The target was a PCRF domain-containing protein from a Chloroflexota bacterium.

Target sequence, possibly a single domain: MTNLNADDQSPEKHPSGDKAQVERYQQLVLEYEKLAAEIDGLLMRNDGGTEEMSDEDYRRYRKLADQRDEVHNQLRHLESILFDDN

Starting nanobody, numbered sequentially like the target: QVQLQESGGGLVQPGGSLRLSCAASGTNVRSNALGWYRQAPGKERELVASIGFAGRIKYAESVEGRFTISRDNVKNTLYLQMNSLKPEDTAMYYCRDLLSGSWGQGTQVTVSS

Here is the predicted structure of the unmutated complex.
């Protein structure tokens, strides 16, 4: 078995880095689920759609959707890293 | 505790089809990123297909158009449909749960005439 002390120049293989990325992934999943639930609640108050929303509710919906989409993009990035490096 | 159990492997002739299953417990496939990897003798493990948290699917170039990953949230099961199998697809196939880092024990696929 190769001696690990000779391979310390590869940061992607650092154990604390992988654990931190998995923990960040888990946090992002929880945030996505929270945002999705808030969006669902807002839609249910408005008969399941955006068509009957007040201007205030629509602005809140857009803010939540943009936040969810940003979290989704971060999840996609971490998935690419974590699937490829294992 | 997360447990993953692969099944559906076997011996098949070139051009044949197999469907692999990965039954999961201790985790929810809906709220997870899951993937199929394979490892042939003497080779490094490689990602074959993945399905991300929100349903984004990715395939290795060598299998695109022939393999289809899917999940069944009711049965809590991940699938890999493998069509037009080639001898180069011979490998041990593993399911992986990204959140826990857990691996199944694998199921052997052998494509031989």
């Amino acid at each position: 078995m190769t001696n690990l002390n000779a391979d310390d120049q590869s940061p992607e293989k650092h154990p604390s880095g992988d654990k931190a990325q998995v923990e960040r992934y888990q946090q992002l999943v929880l945030e996505y689920e929270k945002l999705a639930a808030e969006i669902d609640g807002l839609l249910m108050r408005n008969d399941g759609g955006t068509e009957e929303m007040s201007d205030e509710d629509y602005r809140r919906y857009r803010k939540l959707a943009d936040q969810r989409d940003e979290v989704h993009n971060q999840l996609r990035h971490l998935e690419s890293i974590l699937f490829d490096d294992n | 505790q997360v447990q993953l159990q692969e099944s559906g492997g076997g011996l098949v002739q070139p051009g044949g089809s197999l469907r692999l299953s990965c039954a999961a417990s201790g985790t929810n496939v809906r709220s997870n990123a899951l993937g199929w990897y394979r490892q042939a003798p003497g080779k490094e493990r490689e990602l074959v297909a993945s399905i991300g948290f929100a349903g984004r699917i990715k395939y290795a170039e060598s299998v695109e158009g022939r393999f289809t990953i899917s999940r069944d949230n009711v049965k809590n099961t991940l699938y890999l449909q493998m069509n037009s199998l080639k001898p180069e697809d011979t490998a041990m196939y593993y399911c992986r749960d990204l959140l826990s880092g857990s691996w199944g024990q694998g199921t052997q696929v052998t494509v031989s005439s």

All structures and effects described here came from computational prediction and may not reflect real binding.

The first variant, Ser50Phe in the binder's CDR2, was predicted to worsen binding. Neither it nor the starting design had a reliable placement on the target, so the cost of the aromatic ring could not be traced to a contact. The starting sequence remained the working design.

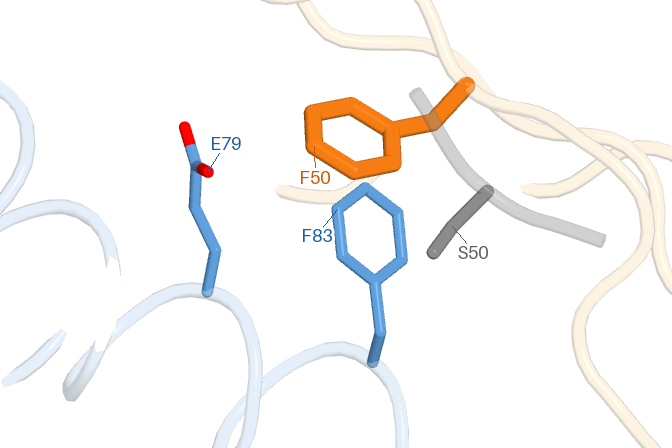
Ser50Phe near target Glu79 and Phe83, with the old side chain in gray, the new one in orange and target residues in blue. Only one of the repeated predictions is pictured each time, with dashes for its possible hydrogen bonds; the text follows the consensus of the predictions, so the two can differ.

Following Phe53Tyr/Arg56Asn, both in CDR2, the modelled complex was about equally stable. Adding a hydroxyl to the ring and removing a positive charge left the binding mode unresolved, and the pair was not kept.

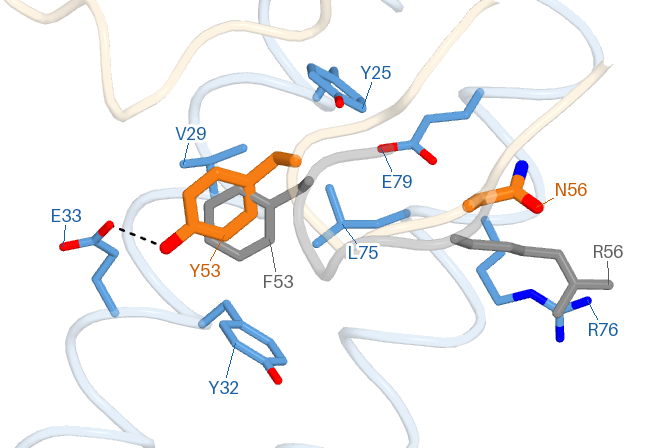
Phe53Tyr/Arg56Asn, with target residues including Tyr25, Tyr32 and Glu79.

With Phe53Lys in place, predicted binding fell. A flexible, charged side chain replaced the ring, but neither form had a dependable pose from which to explain the loss. Phe53 was retained.

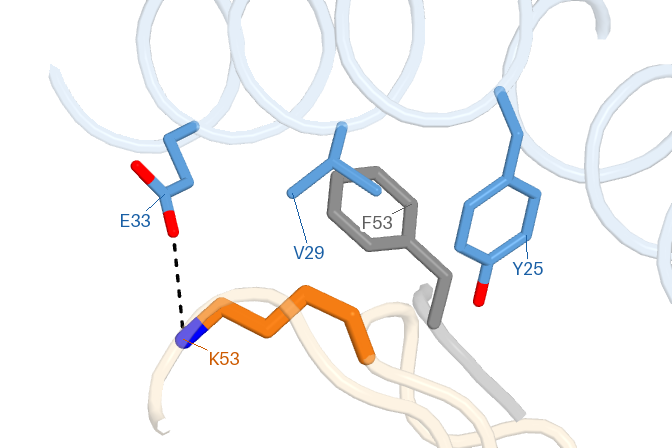
Phe53Lys near target Tyr25, Val29 and Glu33, with the old binder laid onto the new pose.

The binder with Phe53Leu was predicted to underperform the working design. Leucine preserved hydrophobic character in a smaller side chain, yet the placement remained uncertain and the change was dropped.

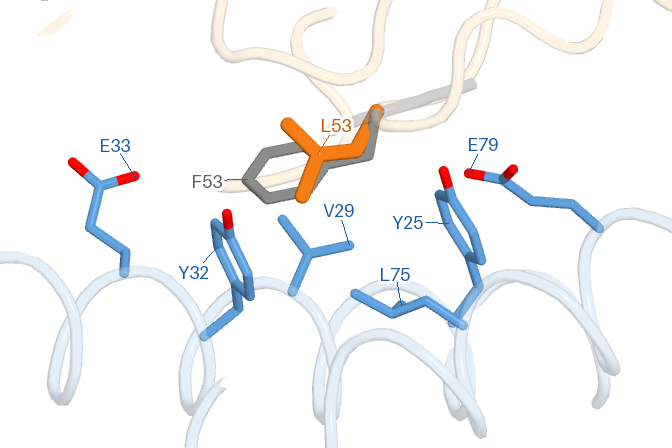
Phe53Leu, with target residues including Tyr25, Val29 and Tyr32.

Ser31Phe/Phe53Val greatly improved predicted binding. A well-defined pose now emerged, in which Phe31 of CDR1 lay against Tyr32, Glu33 and Ala36 on a target helix. Binder Val53 packed against target Tyr25, Val29 and Tyr32, while its backbone hydrogen-bonded to Tyr25 and Glu79. A broad ring and a compact hydrophobic group plausibly covered adjoining parts of this helical face, although neither change could be credited alone. This variant became the working design.

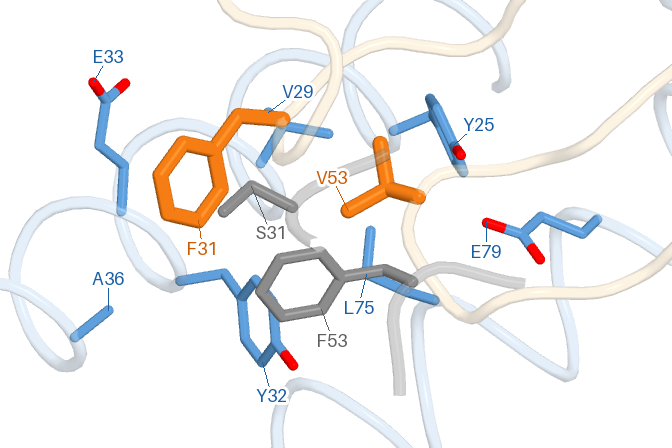
Ser31Phe/Phe53Val, with target residues including Tyr25, Val29, Tyr32, Glu33, Ala36 and Glu79.

In the Val53Ile variant, predicted recognition of the target was far poorer than in the working design. The packing and backbone hydrogen bonds of Val53 gave way to an uncertain pose. Isoleucine is only one methylene larger, which suggested very little spare room beside target Tyr25, Val29 and Tyr32. Valine was kept.

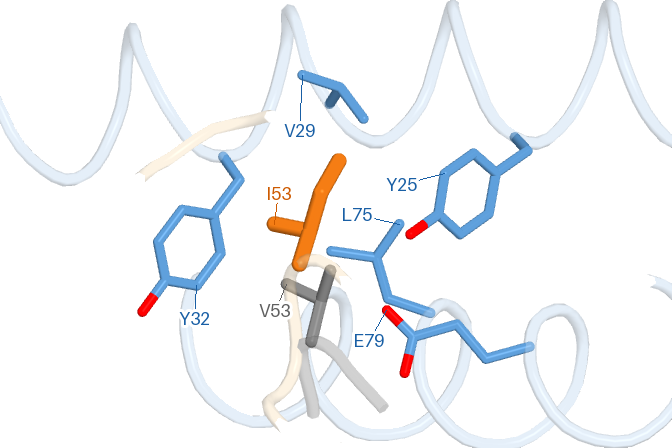
Val53Ile, with target Tyr25, Val29, Tyr32, Leu75 and Glu79.

The CDR1 change Asn32Ser improved binding in the model. Neither asparagine nor serine made a persistent contact with the target, so the contacts did not explain the gain. The smaller residue may have helped the loop position neighboring Phe31. Ser32 joined the working design.

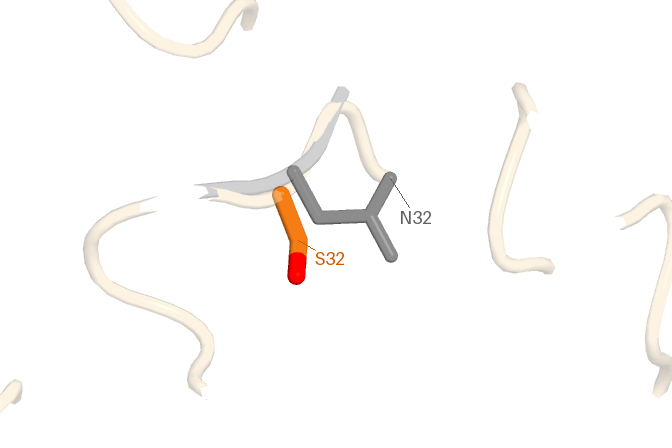
Asn32Ser, with no target residue close enough to be drawn.

Following Phe31Leu/Arg56Pro, the predicted complex was much less stable, and its pose was no longer well defined. Binder Phe31 had covered target Tyr32, Glu33 and Ala36. Binder Arg56 had packed against Glu79 and Ser80, formed a salt bridge with Asp84 and hydrogen-bonded to Glu79 through its backbone. Leucine lacks the flat aromatic surface, and proline both restricts the backbone and lacks an amide hydrogen to donate. Either could have been responsible, and both were discarded.

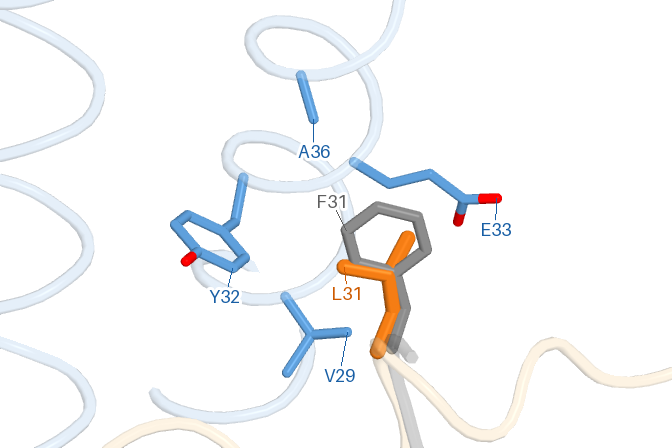
The Phe31Leu change near target Val29, Tyr32, Glu33 and Ala36, with the variant laid onto the earlier design's pose.

With Leu98Ile in CDR3, predicted binding stayed roughly level. Leucine had only grazed Phe83 in the target's C-terminal loop, whereas isoleucine packed against it. The fuller contact brought no clear benefit, suggesting that either aliphatic shape was adequate. Leu98 stayed.

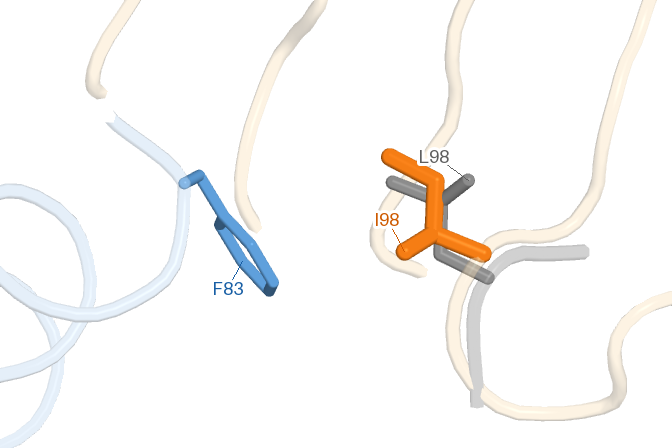
Leu98Ile beside target Phe83.

The binder with Arg56Gly was predicted to outbind the working design. Glycine retained the backbone hydrogen bond to target Glu79 but gave up arginine's packing on Glu79 and Ser80 and its salt bridge with Asp84. Binder Lys58 also stopped packing against Asp84. These losses did not account for an improvement, but glycine's conformational freedom may have let CDR2 settle more comfortably around Glu79. Gly56 was carried forward.

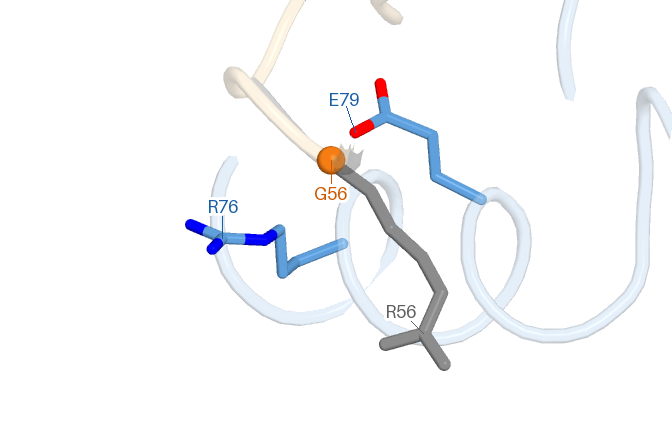
Arg56Gly near target Arg76 and Glu79, with the old binder laid onto the new pose.

Leu98Tyr sharply worsened predicted binding. Both residues packed against target Phe83, so the contacts offered no direct explanation. Given the tolerance of isoleucine, the larger, hydroxyl-bearing ring may have been a poor fit for a site suited to aliphatic groups. The change was not adopted.

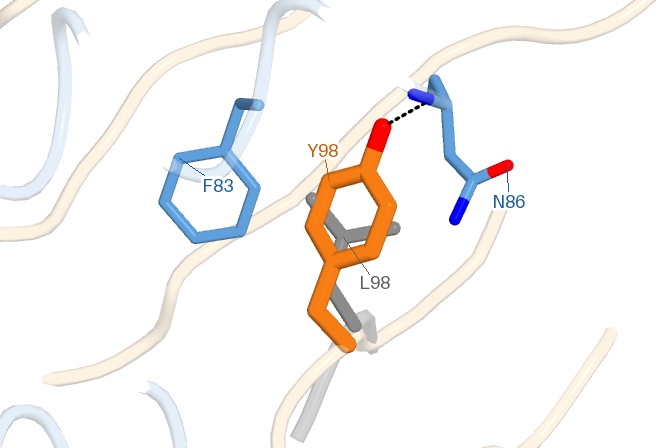
Leu98Tyr, with target Phe83 and Asn86.

In the Phe31Asn/Gly56His variant, modelled recognition of the target was far poorer, and no reliable pose remained. A small polar amide replaced the ring that had rested on target Tyr32, Glu33 and Ala36, while histidine added bulk where the glycine backbone had bonded to Glu79. Arginine had been accommodated at position 56, making loss of the ring the likelier cause, but the effects were not separated. Neither change was kept.

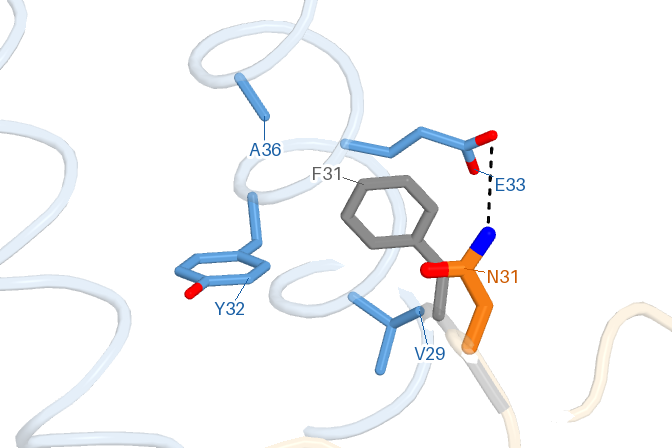
The Phe31Asn change, with target Val29, Tyr32, Glu33 and Ala36.

The CDR2 pair Val53Phe/Lys58Tyr made predicted binding much worse. The binder moved to a different pose, with Phe53 against target Ala36, Ile39, Tyr61 and Arg68 and its backbone bonded to Asp40, abandoning valine's site around Tyr25 and Glu79. Binder Lys58 had packed on target Ser80, hydrogen-bonded to the backbone of Ser80 and Leu82, and formed a salt bridge with Asp84. Tyr58 instead lay against Met44, Asp47 and Gly48. Crowding at position 53 and loss of the lysine's charge could each have disfavored the earlier pose. The working design was unchanged.

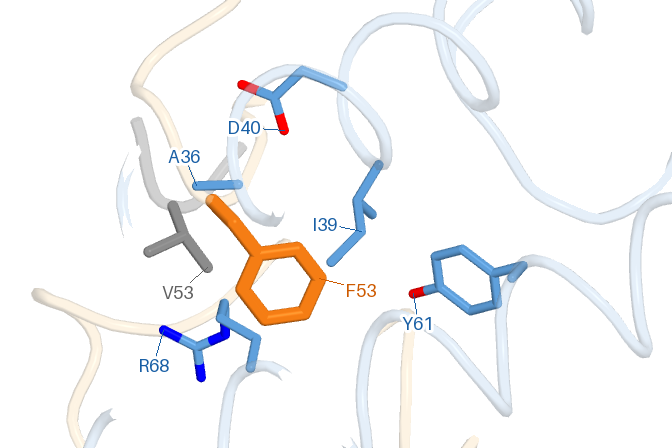
The Val53Phe change near target Ala36, Ile39, Asp40, Tyr61 and Arg68, with the old binder laid onto the new pose.

Following Ala54Val in CDR2, the computed complex was less stable. Alanine had packed against target His72, Leu75 and Arg76, with backbone hydrogen bonds to Arg76 and Glu79. Valine kept that packing and also reached target Tyr32, while binder Lys58 regained its packing on Asp84, but the hydrogen bond to Arg76 disappeared. The branched side chain probably nudged the loop out of its preferred geometry, and Ala54 was retained.

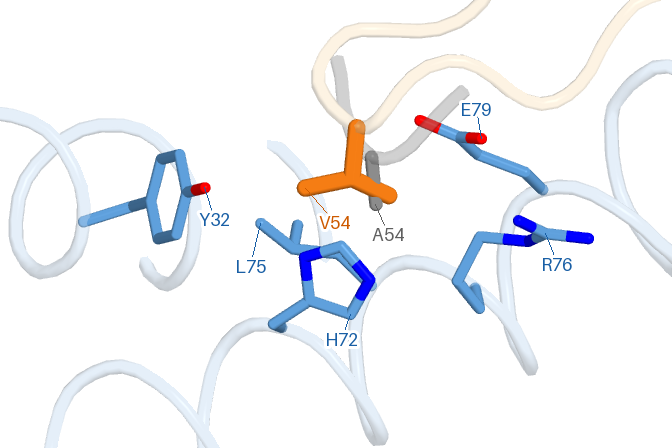
Ala54Val, with target Tyr32, His72, Leu75, Arg76 and Glu79.

With Phe31Trp in place, expected binding stayed about level. The indole covered the same target residues, Tyr32, Glu33 and Ala36, while binder Arg30 lost its salt bridge with target Asp40. The site apparently accepted either aromatic group, with any benefit from the larger ring perhaps offset by that loss. Phe31 remained.

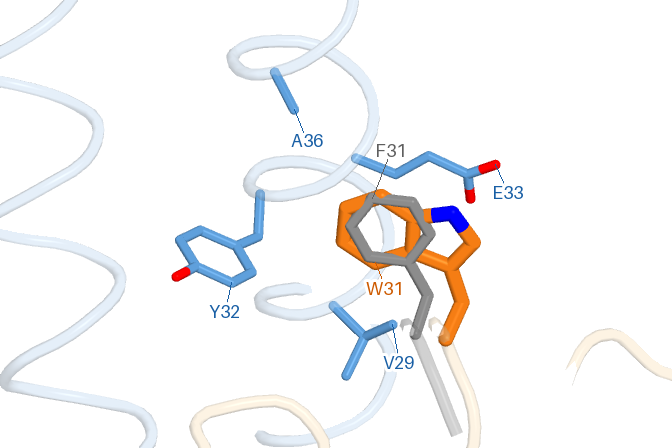
Phe31Trp, with target Val29, Tyr32, Glu33 and Ala36.

The binder with Val53Thr/Gly55Asp was predicted to bind less well than the working design. Threonine preserved the backbone hydrogen bonds to target Tyr25 and Glu79 and the packing on Val29 and Tyr32, but no longer packed against Tyr25. Binder Asp55 lost glycine's backbone bond to Glu79 and made only glancing contact with Arg76 and Glu79. Reduced hydrophobic contact and a carboxylate placed near Glu79 were both plausible penalties, and the pair was set aside.

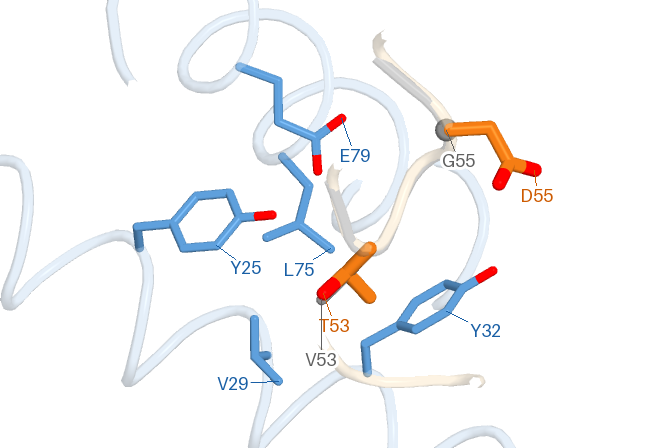
Val53Thr/Gly55Asp, with target Tyr25, Val29, Tyr32, Leu75 and Glu79.

The best design overall carried Ser31Phe/Asn32Ser/Phe53Val/Arg56Gly. It had a confidently modelled interface and was predicted to bind far better than the starting nanobody.

Final sequence: QVQLQESGGGLVQPGGSLRLSCAASGTNVRFSALGWYRQAPGKERELVASIGVAGGIKYAESVEGRFTISRDNVKNTLYLQMNSLKPEDTAMYYCRDLLSGSWGQGTQVTVSS

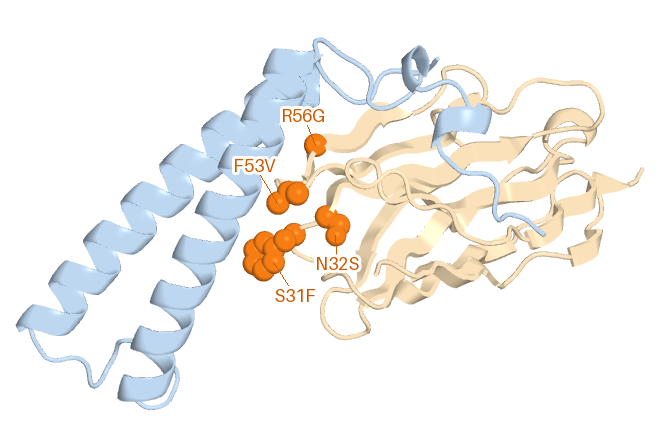
The final complex, with the target in pale blue, the binder in pale orange and side chains that differ from the start as orange spheres.

For this target, the predictions favored an aromatic residue at binder position 31 over target Tyr32, Glu33 and Ala36, together with valine at 53 against Tyr25, Val29 and Tyr32. They favored small residues across the rest of that CDR2 turn: Ala54 against target His72, Leu75 and Arg76, followed by Gly55 and Gly56, with the backbone from 53 to 56 hydrogen-bonding to Glu79. Serine was preferred to asparagine at binder position 32, and leucine or isoleucine suited position 98 beside target Phe83.

In the final model, binder Arg30 and Lys58 supplied positive charges for target Asp40 and Asp84. Binder Ala33 and Leu99 added packing on Phe83, Leu99 also reached Tyr25 and Gln26, and framework Leu47 met Asp85, although these residues were never varied. The predictions argued against extra bulk at binder positions 53 and 54 and against tyrosine at 98. Less certainly, since these changes came in pairs, they disfavored a nonaromatic residue at 31, threonine at 53, aspartate at 55, proline or histidine at 56, and tyrosine in place of Lys58.